User: What surface does this antibody Fv cover on its target, a CDC48 N-terminal subdomain domain-containing protein?

Target: MAKKPYKELLGNRIYVNVPKKDESKIIVDENTKEALQREMLKKMSKLKVYDVGDIVKNVKVGDTVLVDPGKLKDAMVIPLSDDKDVLLVSPFDILHVW

Starting design: VH: EVQLQQSGPELVKPGASVKMSCKASGYSITSGDMHWVKQKPGQGLEWIGFINPHRGKAKYNEKFKGKATLTSDKSSSTAYMELSSLTSKDSAVYYCARMNVLGEGLDYWGQGTTLTVSS VL: DVLMTQTPLSLPVSLGDQASISCRSSQSLLDSDGDTNLEWYLQKPGQSPKLLIYKASNRYSGVPDRFSGSGSGTDFTLKISRVEAEDLGVYYCFQTLQEPYTFGGGTKLEIK

Structure prediction before any mutation:
């Protein structure tokens, strides 16, 4: 069980993981390109919940959610540690749990 | 109602420095990176660098290292660019533009700050 | 540095024509996530640039469907199916695969 770098997320708030990108690789194989594009589309539509605030009821840690893309693009980035960022979203902007 | 409001035009002498600002409203400045772009009159666009406001880290086009310094202030929702040791080659319009967290490109642009360096 | 070469430099059109603008990069813009790091911008006279297309082929929100982007690797095309007066201006391609990020030289879309 990974320790959070903070005690407790408060209020009507949700942290979701930022979709990961592989660093600095250039792909020249068209078959590999198609597979990577499909994987990236899945990542953008399925965001894992890192933590939920103390009053959040219908979403829990570990859920995979769809966030309204129009709200997600403007989500605040919260640095939790030197190598970990999360996105702050409102439960109201979650369209569904997968 | 999202707006990047840049500071007004600057007329300065060679050798001086200038610090221009880019104030974000209608969204959190910590949502994505703030990029800066140069455009000389009647010419194309040139990328200067960006700052990551939530970590305070900047990256620069090597051409602008030592010329440009990028900073931000989360509490005022403002990004800054300082240009030093100005010459006539620095006369241009400078834009700030936000790269969103989804990687969809530079989707919010300021109106530009015109810098004129004349002797 | 990644060199971005746009053609033509100037593209005169009549309203209602199809327009086609080319951008070529000196190396592939495909990254390891499968994204092609190529964007298209329009700068109308006296205005800031506006994002049209990201990741080579995706229209940004609010961009009319007469704009379409295509291409892969090093060769990219922006098409406007029916040019309108509001489409006039300078079009730039932009790569974000490798720092320094670089713009193409621009293509001016103009009447006749």
């Amino acid at each position: 069980m990974a320790k959070k770098p903070y005690k407790e997320l408060l209020g009507n708030r949700i942290y979701v993981n930022v979709p990961k990108k592989d660093e600095s690789k250039i792909i020249v194989d068209e078959n590999t390109k198609e597979a990577l594009q499909r994987e990236m589309l899945k990542k953008m539509s399925k965001l894992k919940v890192y933590d939920v605030g103390d009053i959040v009821k219908n979403v829990k840690v570990g859920d995979t959610v769809l966030v309204d893309p129009g709200k997600l693009k403007d989500a605040m980035v919260i640095p939790l540690s030197d190598d970990k960022d999360v996105l702050l979203v409102s439960p109201f902007d979650i369209l569904h749990v997968w | 109602e999202v707006q990047l409001q840049q500071s007004g035009p600057e007329l300065v002498k060679p050798g001086a420095s200038v610090k221009m600002s880019c104030k974000a409203s209608g969204y959190s400045i910590t949502s994505g990176d703030m990029h800066w772009v140069k455009q000389k009159p009647g010419q194309g666009l040139e990328w200067i660098g960006f700052i990551n406001p939530h970590r305070g880290k900047a990256k620069y086009n090597e051409k602008f290292k030592g010329k440009a310094t990028l900073t931000s202030d989360k509490s005022s929702s403002t990004a800054y660019m300082e240009l030093s040791s100005l010459t006539s080659k620095d006369s241009a319009v400078y834009y700030c533009a936000r790269m969103n967290v989804l990687g969809e490109g530079l989707d919010y642009w300021g109106q530009g700050t015109t810098l004129t360096v004349s002797s | 540095d990644v060199l971005m070469t746009q053609t033509p430099l100037s593209l005169p059109v009549s309203l209602g024509d199809q327009a086609s603008i080319s951008c070529r990069s000196s190396q592939s813009l495909l990254d390891s996530d499968g994204d092609t790091n190529l964007e298209w911008y329009l700068q109308k006279p006296g205005q800031s640039p506006k994002l049209l297309i990201y990741k080579a082929s995706n229209r940004y929100s609010g961009v009319p469907d007469r704009f379409s982007g295509s291409g892969s690797g090093t060769d990219f095309t922006l098409k406007i199916s029916r040019v309108e007066a509001e489409d006039l201006g300078v079009y730039y391609c932009f790569q974000t695969l490798q720092e320094p990020y670089t713009f193409g030289g621009g293509t001016k879309l103009e009447i006749k």

Reply: VH covers the target from Leu72 to Asp85, notably the charged neighbours Lys73 and Asp74 and the strand carrying Val77. VL reaches target Lys21, Lys25, Lys33 and Met40. Every structure and outcome here is computed, not measured. Binder residues carry a VH or VL label, all others are the target's, and numbering is sequential along each chain.

User: Is a variant with lysine in place of both VH Asn52 and VL Leu97 predicted to bind more strongly? Neither original residue, in CDR-H2 and CDR-L3, touches the target steadily.

Reply: Yes, it is predicted to bind more strongly, and becomes the running best. Neither lysine makes a steady contact. VH Arg98 no longer sits near the like charge of Lys73, which may help, but VH Leu102 leaves Met44 and VH Tyr108 loses its hydrogen bond to Lys73. The contacts offer no clear explanation.

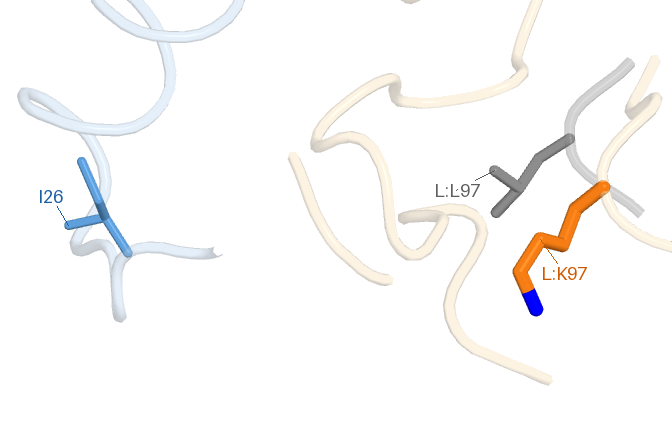
Lysine in place of VL Leu97 near Ile26, with the old side chain gray, the new one orange and the target's residues blue. In every panel, a dashed line is a polar contact in that particular model; the text counts only contacts that most of the models share.

User: I'm curious whether tyrosine in place of VH Leu102, with glutamine in place of VL Thr36, holds the target more firmly. The CDR-H3 leucine rests against Leu72 and Lys73, while the CDR-L1 threonine has no steady partner.

Reply: No, far less firmly in the prediction, and no reliable binding arrangement emerges. Tyrosine may be too bulky for the leucine's niche, but either mutation could be responsible.

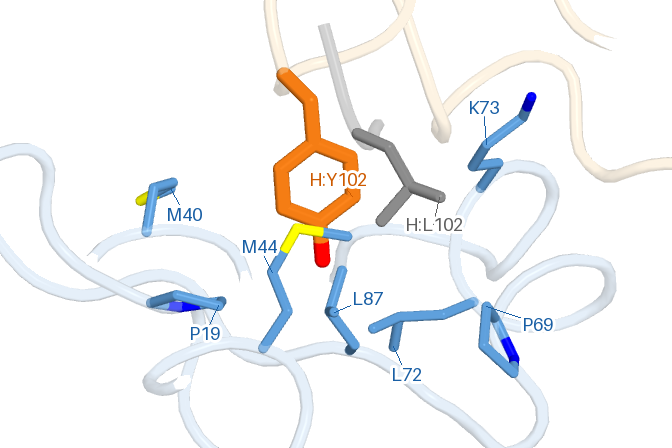
Tyrosine in place of VH Leu102, with target Met44, Leu72 and Lys73.

User: VL Ser32, in CDR-L1, lies against Lys25. Does glutamine in its place weaken the interaction?

Reply: No, the modelled interaction is essentially unaffected. Glutamine only grazes Ser24 and Lys25, so its extra reach seems to add nothing here. The running best keeps serine.

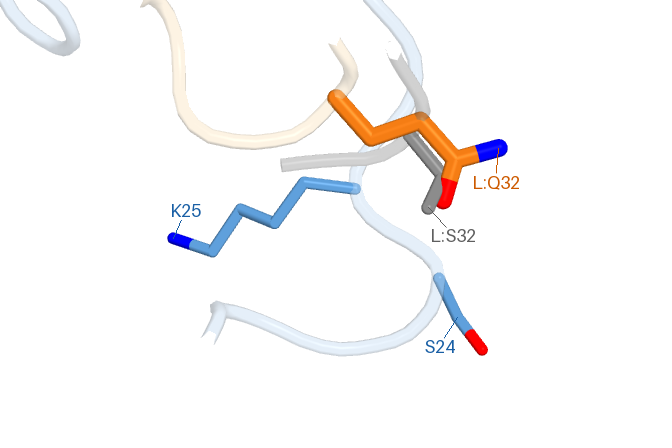
Glutamine in place of VL Ser32, with target Ser24 and Lys25.

User: Categorise leucine in place of VH Val101 plus phenylalanine in place of VH Tyr108: affinity-enhancing, reducing or neutral. In CDR-H3, the valine contacts Lys73 and Leu87, and the tyrosine touches and hydrogen-bonds to Asp74.

Reply: Predicted to be strongly affinity-reducing, with the binder's placement uncertain. Phenylalanine lacks the hydroxyl that bonds to Asp74, and leucine may crowd the valine's site. Their effects cannot be separated.

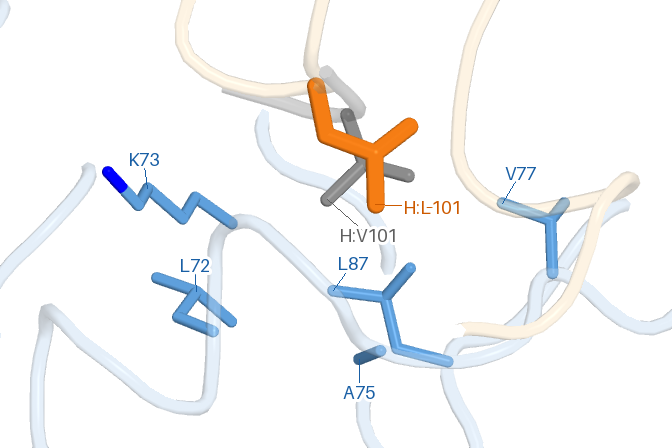
Leucine in place of VH Val101, with target Lys73, Val77 and Leu87.

User: Predict how glycine in place of VH Ser31 and leucine in place of VH Lys52 affect complex formation.

Reply: The serine, in CDR-H1, touches Asp74 and hydrogen-bonds to the backbone of Lys73, Asp74 and Ala75, while the lysine has no lasting contact. Complex formation is predicted to be strongly disfavoured, with no dependable structure. Losing the serine's bonds is a plausible cause, though the leucine could contribute.

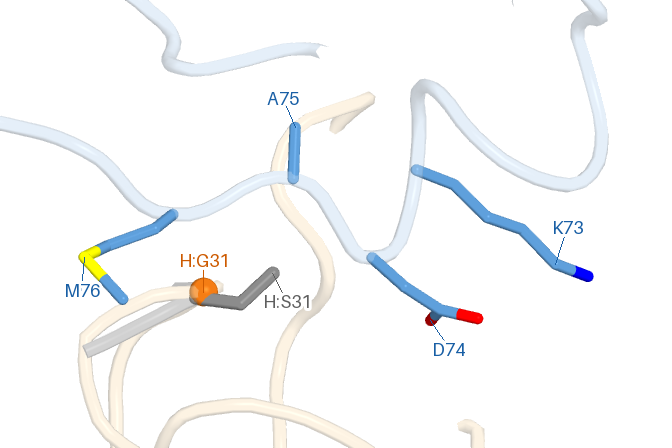
Glycine in place of VH Ser31, with target Lys73 through Met76.

User: Should I prioritize glycine in place of VH Ser31 alone, changing only that backbone-binding serine?

Reply: No, deprioritize it, as predicted binding falls sharply and the binder finds no settled position. This mutation is enough for a large loss. Glycine removes the hydroxyl and loosens the loop, probably undoing its hold on the target's backbone.

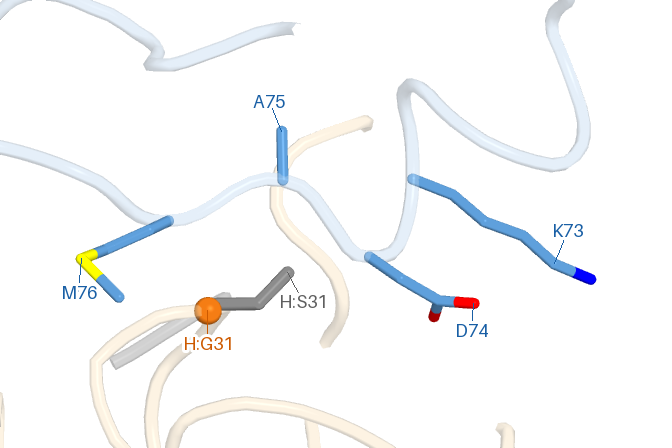
Glycine in place of VH Ser31, beside target Lys73, Asp74 and Ala75.

User: Is a variant with valine in place of VL Tyr54 and threonine in place of VL Tyr60 predicted to bind more strongly? The first is a framework residue without steady target contact, and the second, in CDR-L2, hydrogen-bonds to Lys73.

Reply: No, it is predicted to bind more weakly, and its geometry is uncertain. Threonine is probably too short to reach Lys73, and losing the framework ring might deprive nearby loops of support.

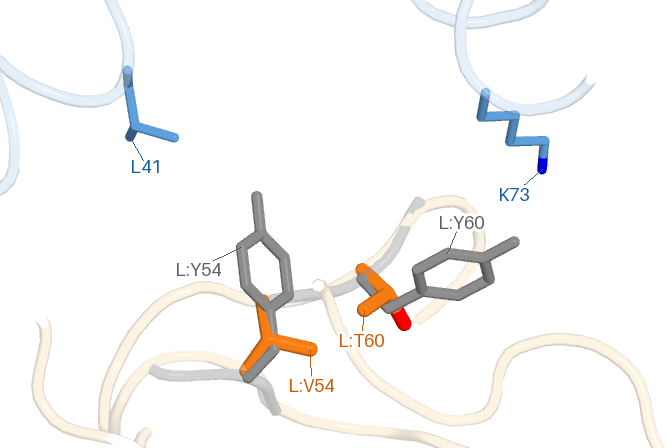
Threonine in place of VL Tyr60 and valine in place of VL Tyr54, overlaid on the earlier pose with target Leu41 and Lys73.

User: Would alanine in place of VH Ser31 and proline in place of VH Val101 hold the target more firmly? The serine bonds to the backbone from Lys73 to Ala75, and the valine meets Lys73 and Leu87.

Reply: No, less firmly, as modelled. Alanine still touches Asp74 but makes none of the serine's hydrogen bonds. Proline keeps Lys73 and trades Leu87 for Val77. This fits a need for the serine hydroxyl, although proline may carry its own cost.

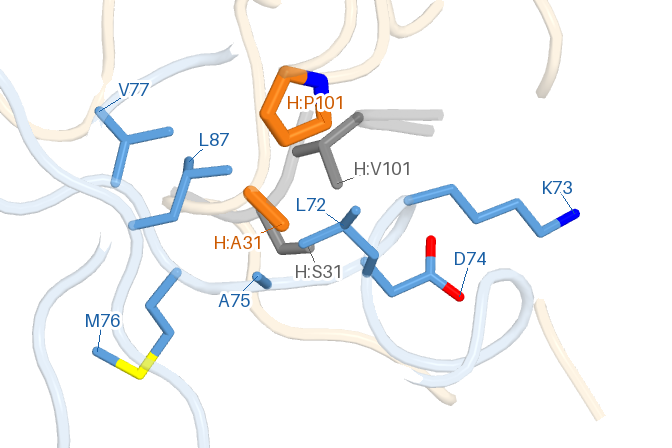
Proline in place of VH Val101 and alanine in place of VH Ser31, with target Lys73, Asp74, Val77 and Leu87.

User: VH Thr30 forms a backbone-to-backbone hydrogen bond with Val77. Does asparagine in its place, with glycine in place of the backbone-binding VH Ser31, weaken the interaction?

Reply: Yes, the predicted interaction weakens, leaving no trustworthy contacts to inspect. The missing serine is the likely cause, given how glycine fares alone.

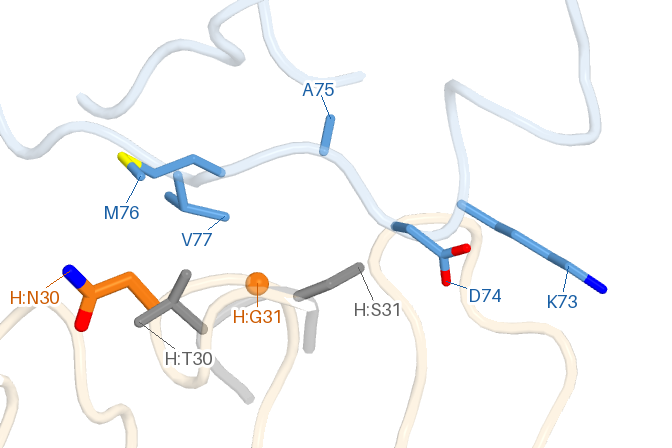
Glycine in place of VH Ser31 and asparagine in place of VH Thr30, with target Lys73 through Val77.

User: How would you categorise histidine in place of VH Tyr108, which leans on Asp74 and hydrogen-bonds to it?

Reply: Strongly affinity-reducing in the prediction, with no well-defined complex. Histidine can form hydrogen bonds but is shorter, so tyrosine's reach toward Asp74 probably matters.

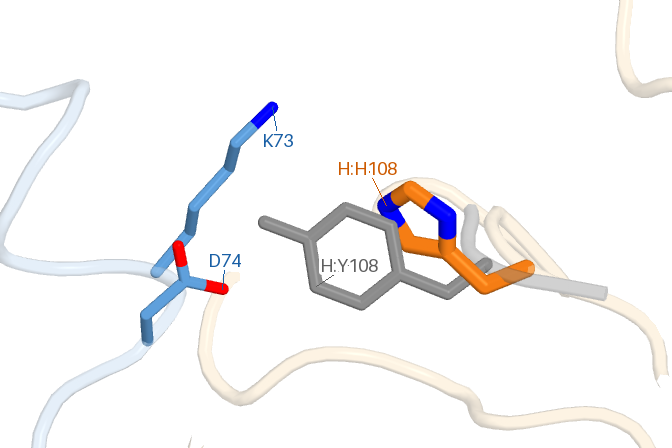
Histidine in place of VH Tyr108, with target Lys73 and Asp74.

User: Predict the outcome of aspartate in place of VH Thr30, the CDR-H1 residue paired with Val77's backbone.

Reply: It is predicted to leave complex formation about the same, so threonine stays. The bond to Val77 persists, presumably because it uses main-chain atoms that aspartate supplies equally well.

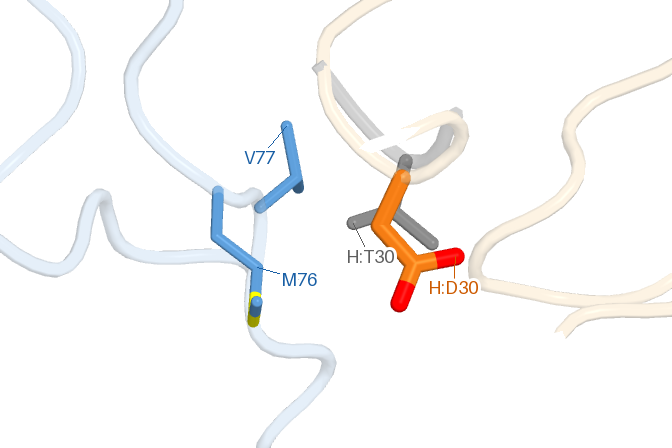
Aspartate in place of VH Thr30, with target Met76 and Val77.

User: Should I prioritize tyrosine in place of VH His54, which sits against Val77 from CDR-H2?

Reply: Yes, predicted binding rises, and tyrosine joins both earlier lysines in the running best. Its partner is still Val77, so no new contact explains the gain. A larger aromatic ring may simply cover that hydrophobic side chain better.

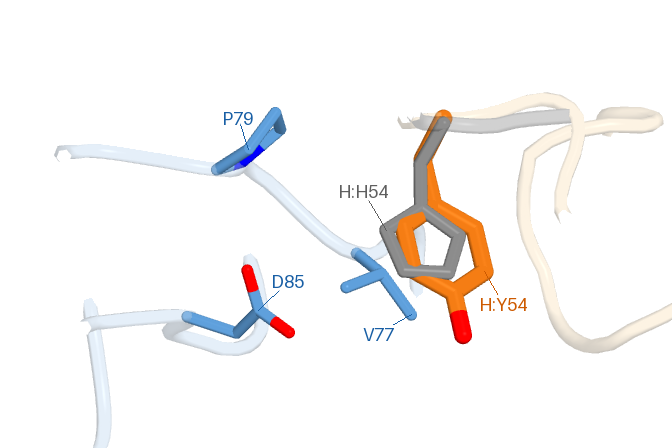
Tyrosine in place of VH His54, with target Val77, Pro79 and Asp85.

User: Is a variant with arginine in place of VH Asn100 and leucine in place of VH Tyr108 predicted to bind more strongly? The CDR-H3 asparagine touches Lys73, and the tyrosine bonds to Asp74.

Reply: No, it is predicted to bind more weakly. Arginine touches Lys73 and forms a salt bridge with Asp74, while leucine has no steady contact. The binder shifts, gaining contacts that include a salt bridge from VH Glu104 to Lys73. However, VH Arg98 and VH Tyr27 lose Asp74, and VH Ser28 loses Met76. The new charge pairs apparently fail to repay those losses.

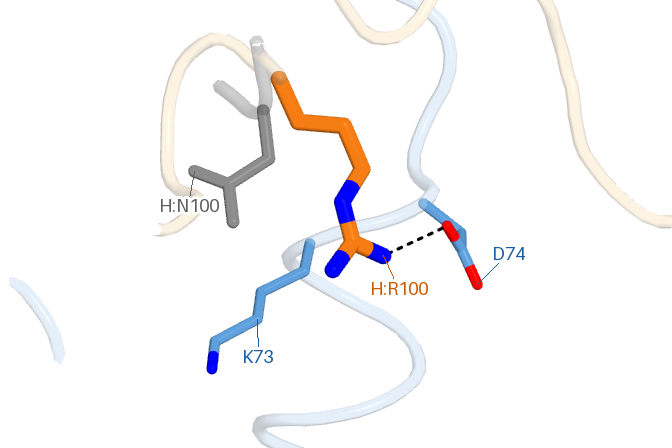
Arginine in place of VH Asn100, with target Lys73 and Asp74.

User: VL Ser32 now only brushes Asp22. I'm curious whether glutamine in its place holds the target more firmly than this running best does.

Reply: No, about as firmly in the prediction. Glutamine also just brushes Asp22, apparently finding no hydrogen-bond partner, and is not kept.

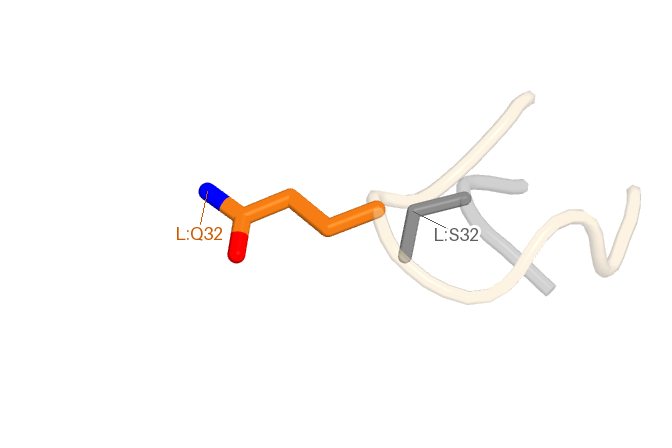
Glutamine in place of VL Ser32, with no target residue close enough to draw.

User: Does isoleucine in place of VH Gly32, with alanine in place of VL Asp35, weaken the interaction? The CDR-H1 glycine lightly touches Val77, and the CDR-L1 aspartate skims Met40.

Reply: Yes, the computed interaction weakens greatly, and the binder cannot be placed reliably. Isoleucine might crowd the loop beside VH Ser31, while alanine removes a negative charge facing a lysine-rich target loop. Neither effect is isolated.

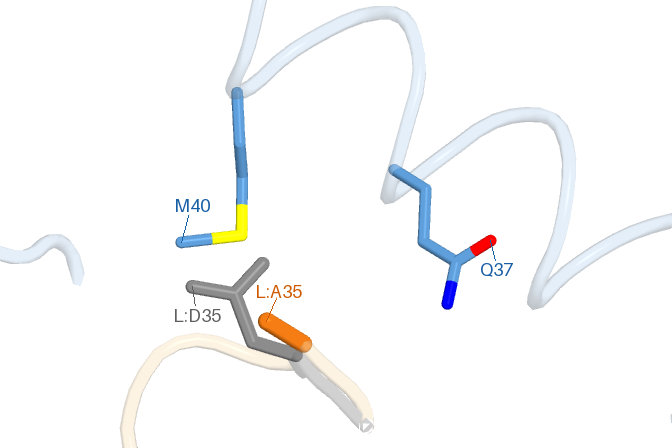
Alanine in place of VL Asp35, overlaid on the earlier pose with target Gln37 and Met40.

User: Categorise glutamine in place of VL Ser32 together with leucine in place of VL Lys97. The serine grazes Asp22, and the lysine has no steady partner.

Reply: Predicted to be strongly affinity-enhancing, making this the running best. The binder shifts, and glutamine lies against Lys25 and Ile26, hydrogen-bonds to the backbone of Ser24 and Ile26, and pairs its own backbone with Ile26. The restored leucine meets Ile27. VH Asp107 and VH Tyr108 regain bonds to Lys73, though VH Arg98 again nears that like charge. VH Tyr27 leaves Asp74, and VL Asp33 leaves Lys21.

Glutamine alone changes little, and this leucine has no steady contact in the starting design. They therefore seem to cooperate, perhaps because hydrophobic contact with Ile27 holds the target loop where glutamine can bond to it.

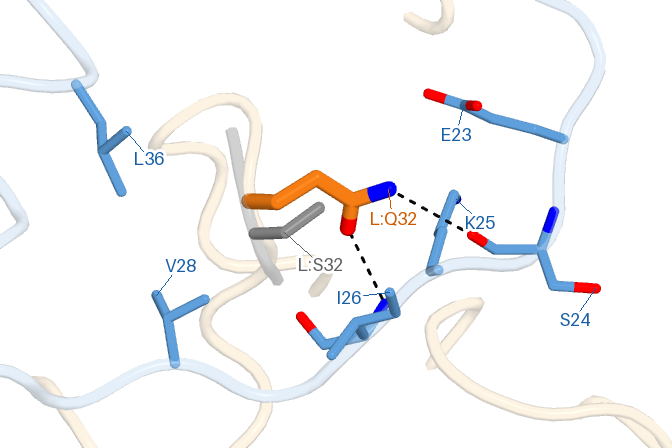
Glutamine in place of VL Ser32, with the old binder overlaid on the new pose beside target Ser24, Lys25 and Ile26.

User: Predict the outcome of tyrosine in place of VH Val101 and serine in place of VL Thr36. The valine nestles against Lys73 and Leu87, and the threonine just reaches Lys33.

Reply: Complex formation is predicted to be strongly disfavoured. Tyrosine contacts Val18, Val77, Asp85 and Leu87 and hydrogen-bonds to Asp85, while serine still skims Lys33. The binder moves, and although VL Asp33 gains a salt bridge with Lys21, VH Asp107 and VH Tyr108 lose their bonds to Lys73. The large ring plausibly gains its contacts by displacing CDR-H3, though the serine may contribute.

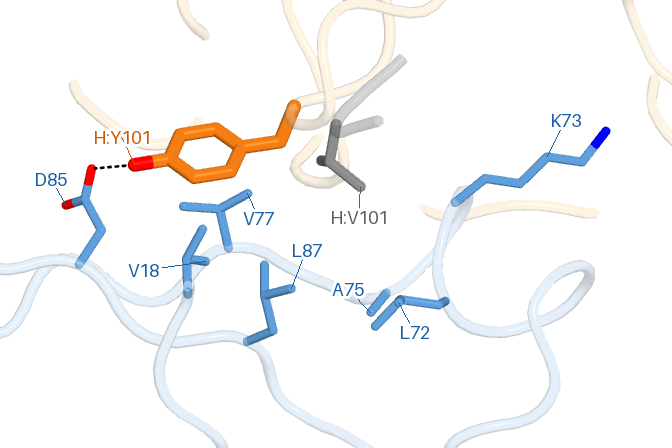
Tyrosine in place of VH Val101, with target Val18, Val77, Asp85 and Leu87.

User: Should I prioritize isoleucine in place of VL Thr36, which has that glancing contact with Lys33?

Reply: There is no particular reason to, as predicted binding is about unchanged, and threonine stays. Isoleucine only brushes Lys33 and Gln37, probably too lightly to matter. VL Lys55 no longer sits near the like-charged Lys20, without evident benefit.

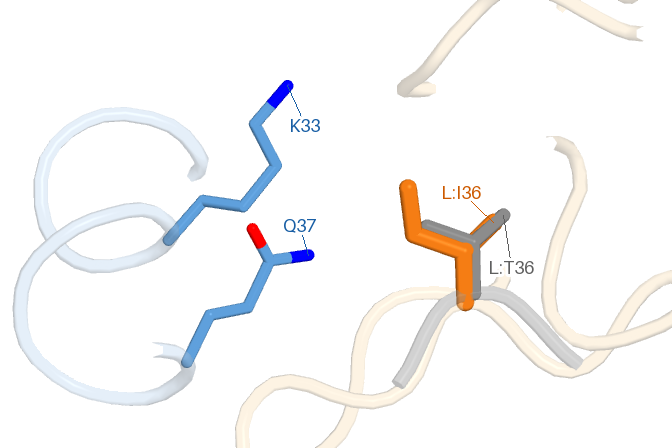
Isoleucine in place of VL Thr36, with target Lys33 and Gln37.

User: Which design comes out best overall?

Reply: The best predicted design is: VH: EVQLQQSGPELVKPGASVKMSCKASGYSITSGDMHWVKQKPGQGLEWIGFIKPYRGKAKYNEKFKGKATLTSDKSSSTAYMELSSLTSKDSAVYYCARMNVLGEGLDYWGQGTTLTVSS VL: DVLMTQTPLSLPVSLGDQASISCRSSQSLLDQDGDTNLEWYLQKPGQSPKLLIYKASNRYSGVPDRFSGSGSGTDFTLKISRVEAEDLGVYYCFQTLQEPYTFGGGTKLEIK

It carries lysine in place of VH Asn52, tyrosine in place of VH His54 and glutamine in place of VL Ser32, with VL Leu97 restored. It is predicted to bind far better than the start, in a confidently modelled complex where VH Lys52 forms a salt bridge with Asp22.

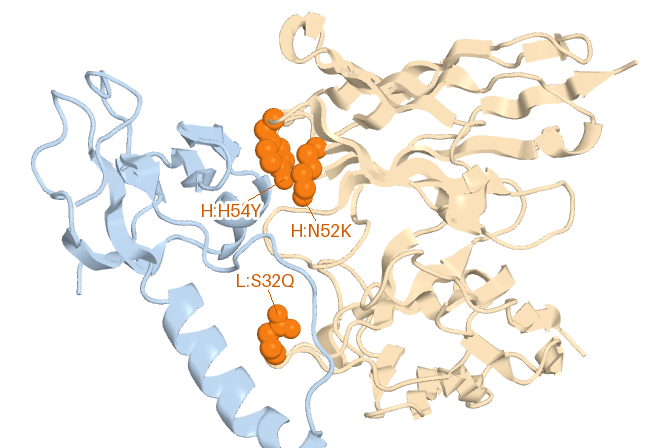
The whole final complex, with the target pale blue, the binder pale orange and side chains that differ from the start as orange spheres.

User: What does this target want from a binder?

Reply: The predictions favor precise polar partners around Lys73 and Asp74: the small hydroxyl of VH Ser31, the long-reaching hydroxyl of VH Tyr108, and salt bridges from VH Arg98 and VH Asp107. Nearby, they favor aliphatic VH Val101 and VH Leu102 and aromatic VH Tyr54 against Val77, with VH Arg55 pairing with Asp85. On the loop from Ser24 to Ile27, they favor hydrogen-bonding VL Gln32 together with hydrophobic VL Leu97.

VH Thr30 tolerates aspartate, and VL Thr36 tolerates isoleucine. The predictions argue against replacing VH Ser31 or VH Tyr108 and, less certainly because those mutations come in pairs, against adding bulk at VH Gly32, VH Val101 or VH Leu102.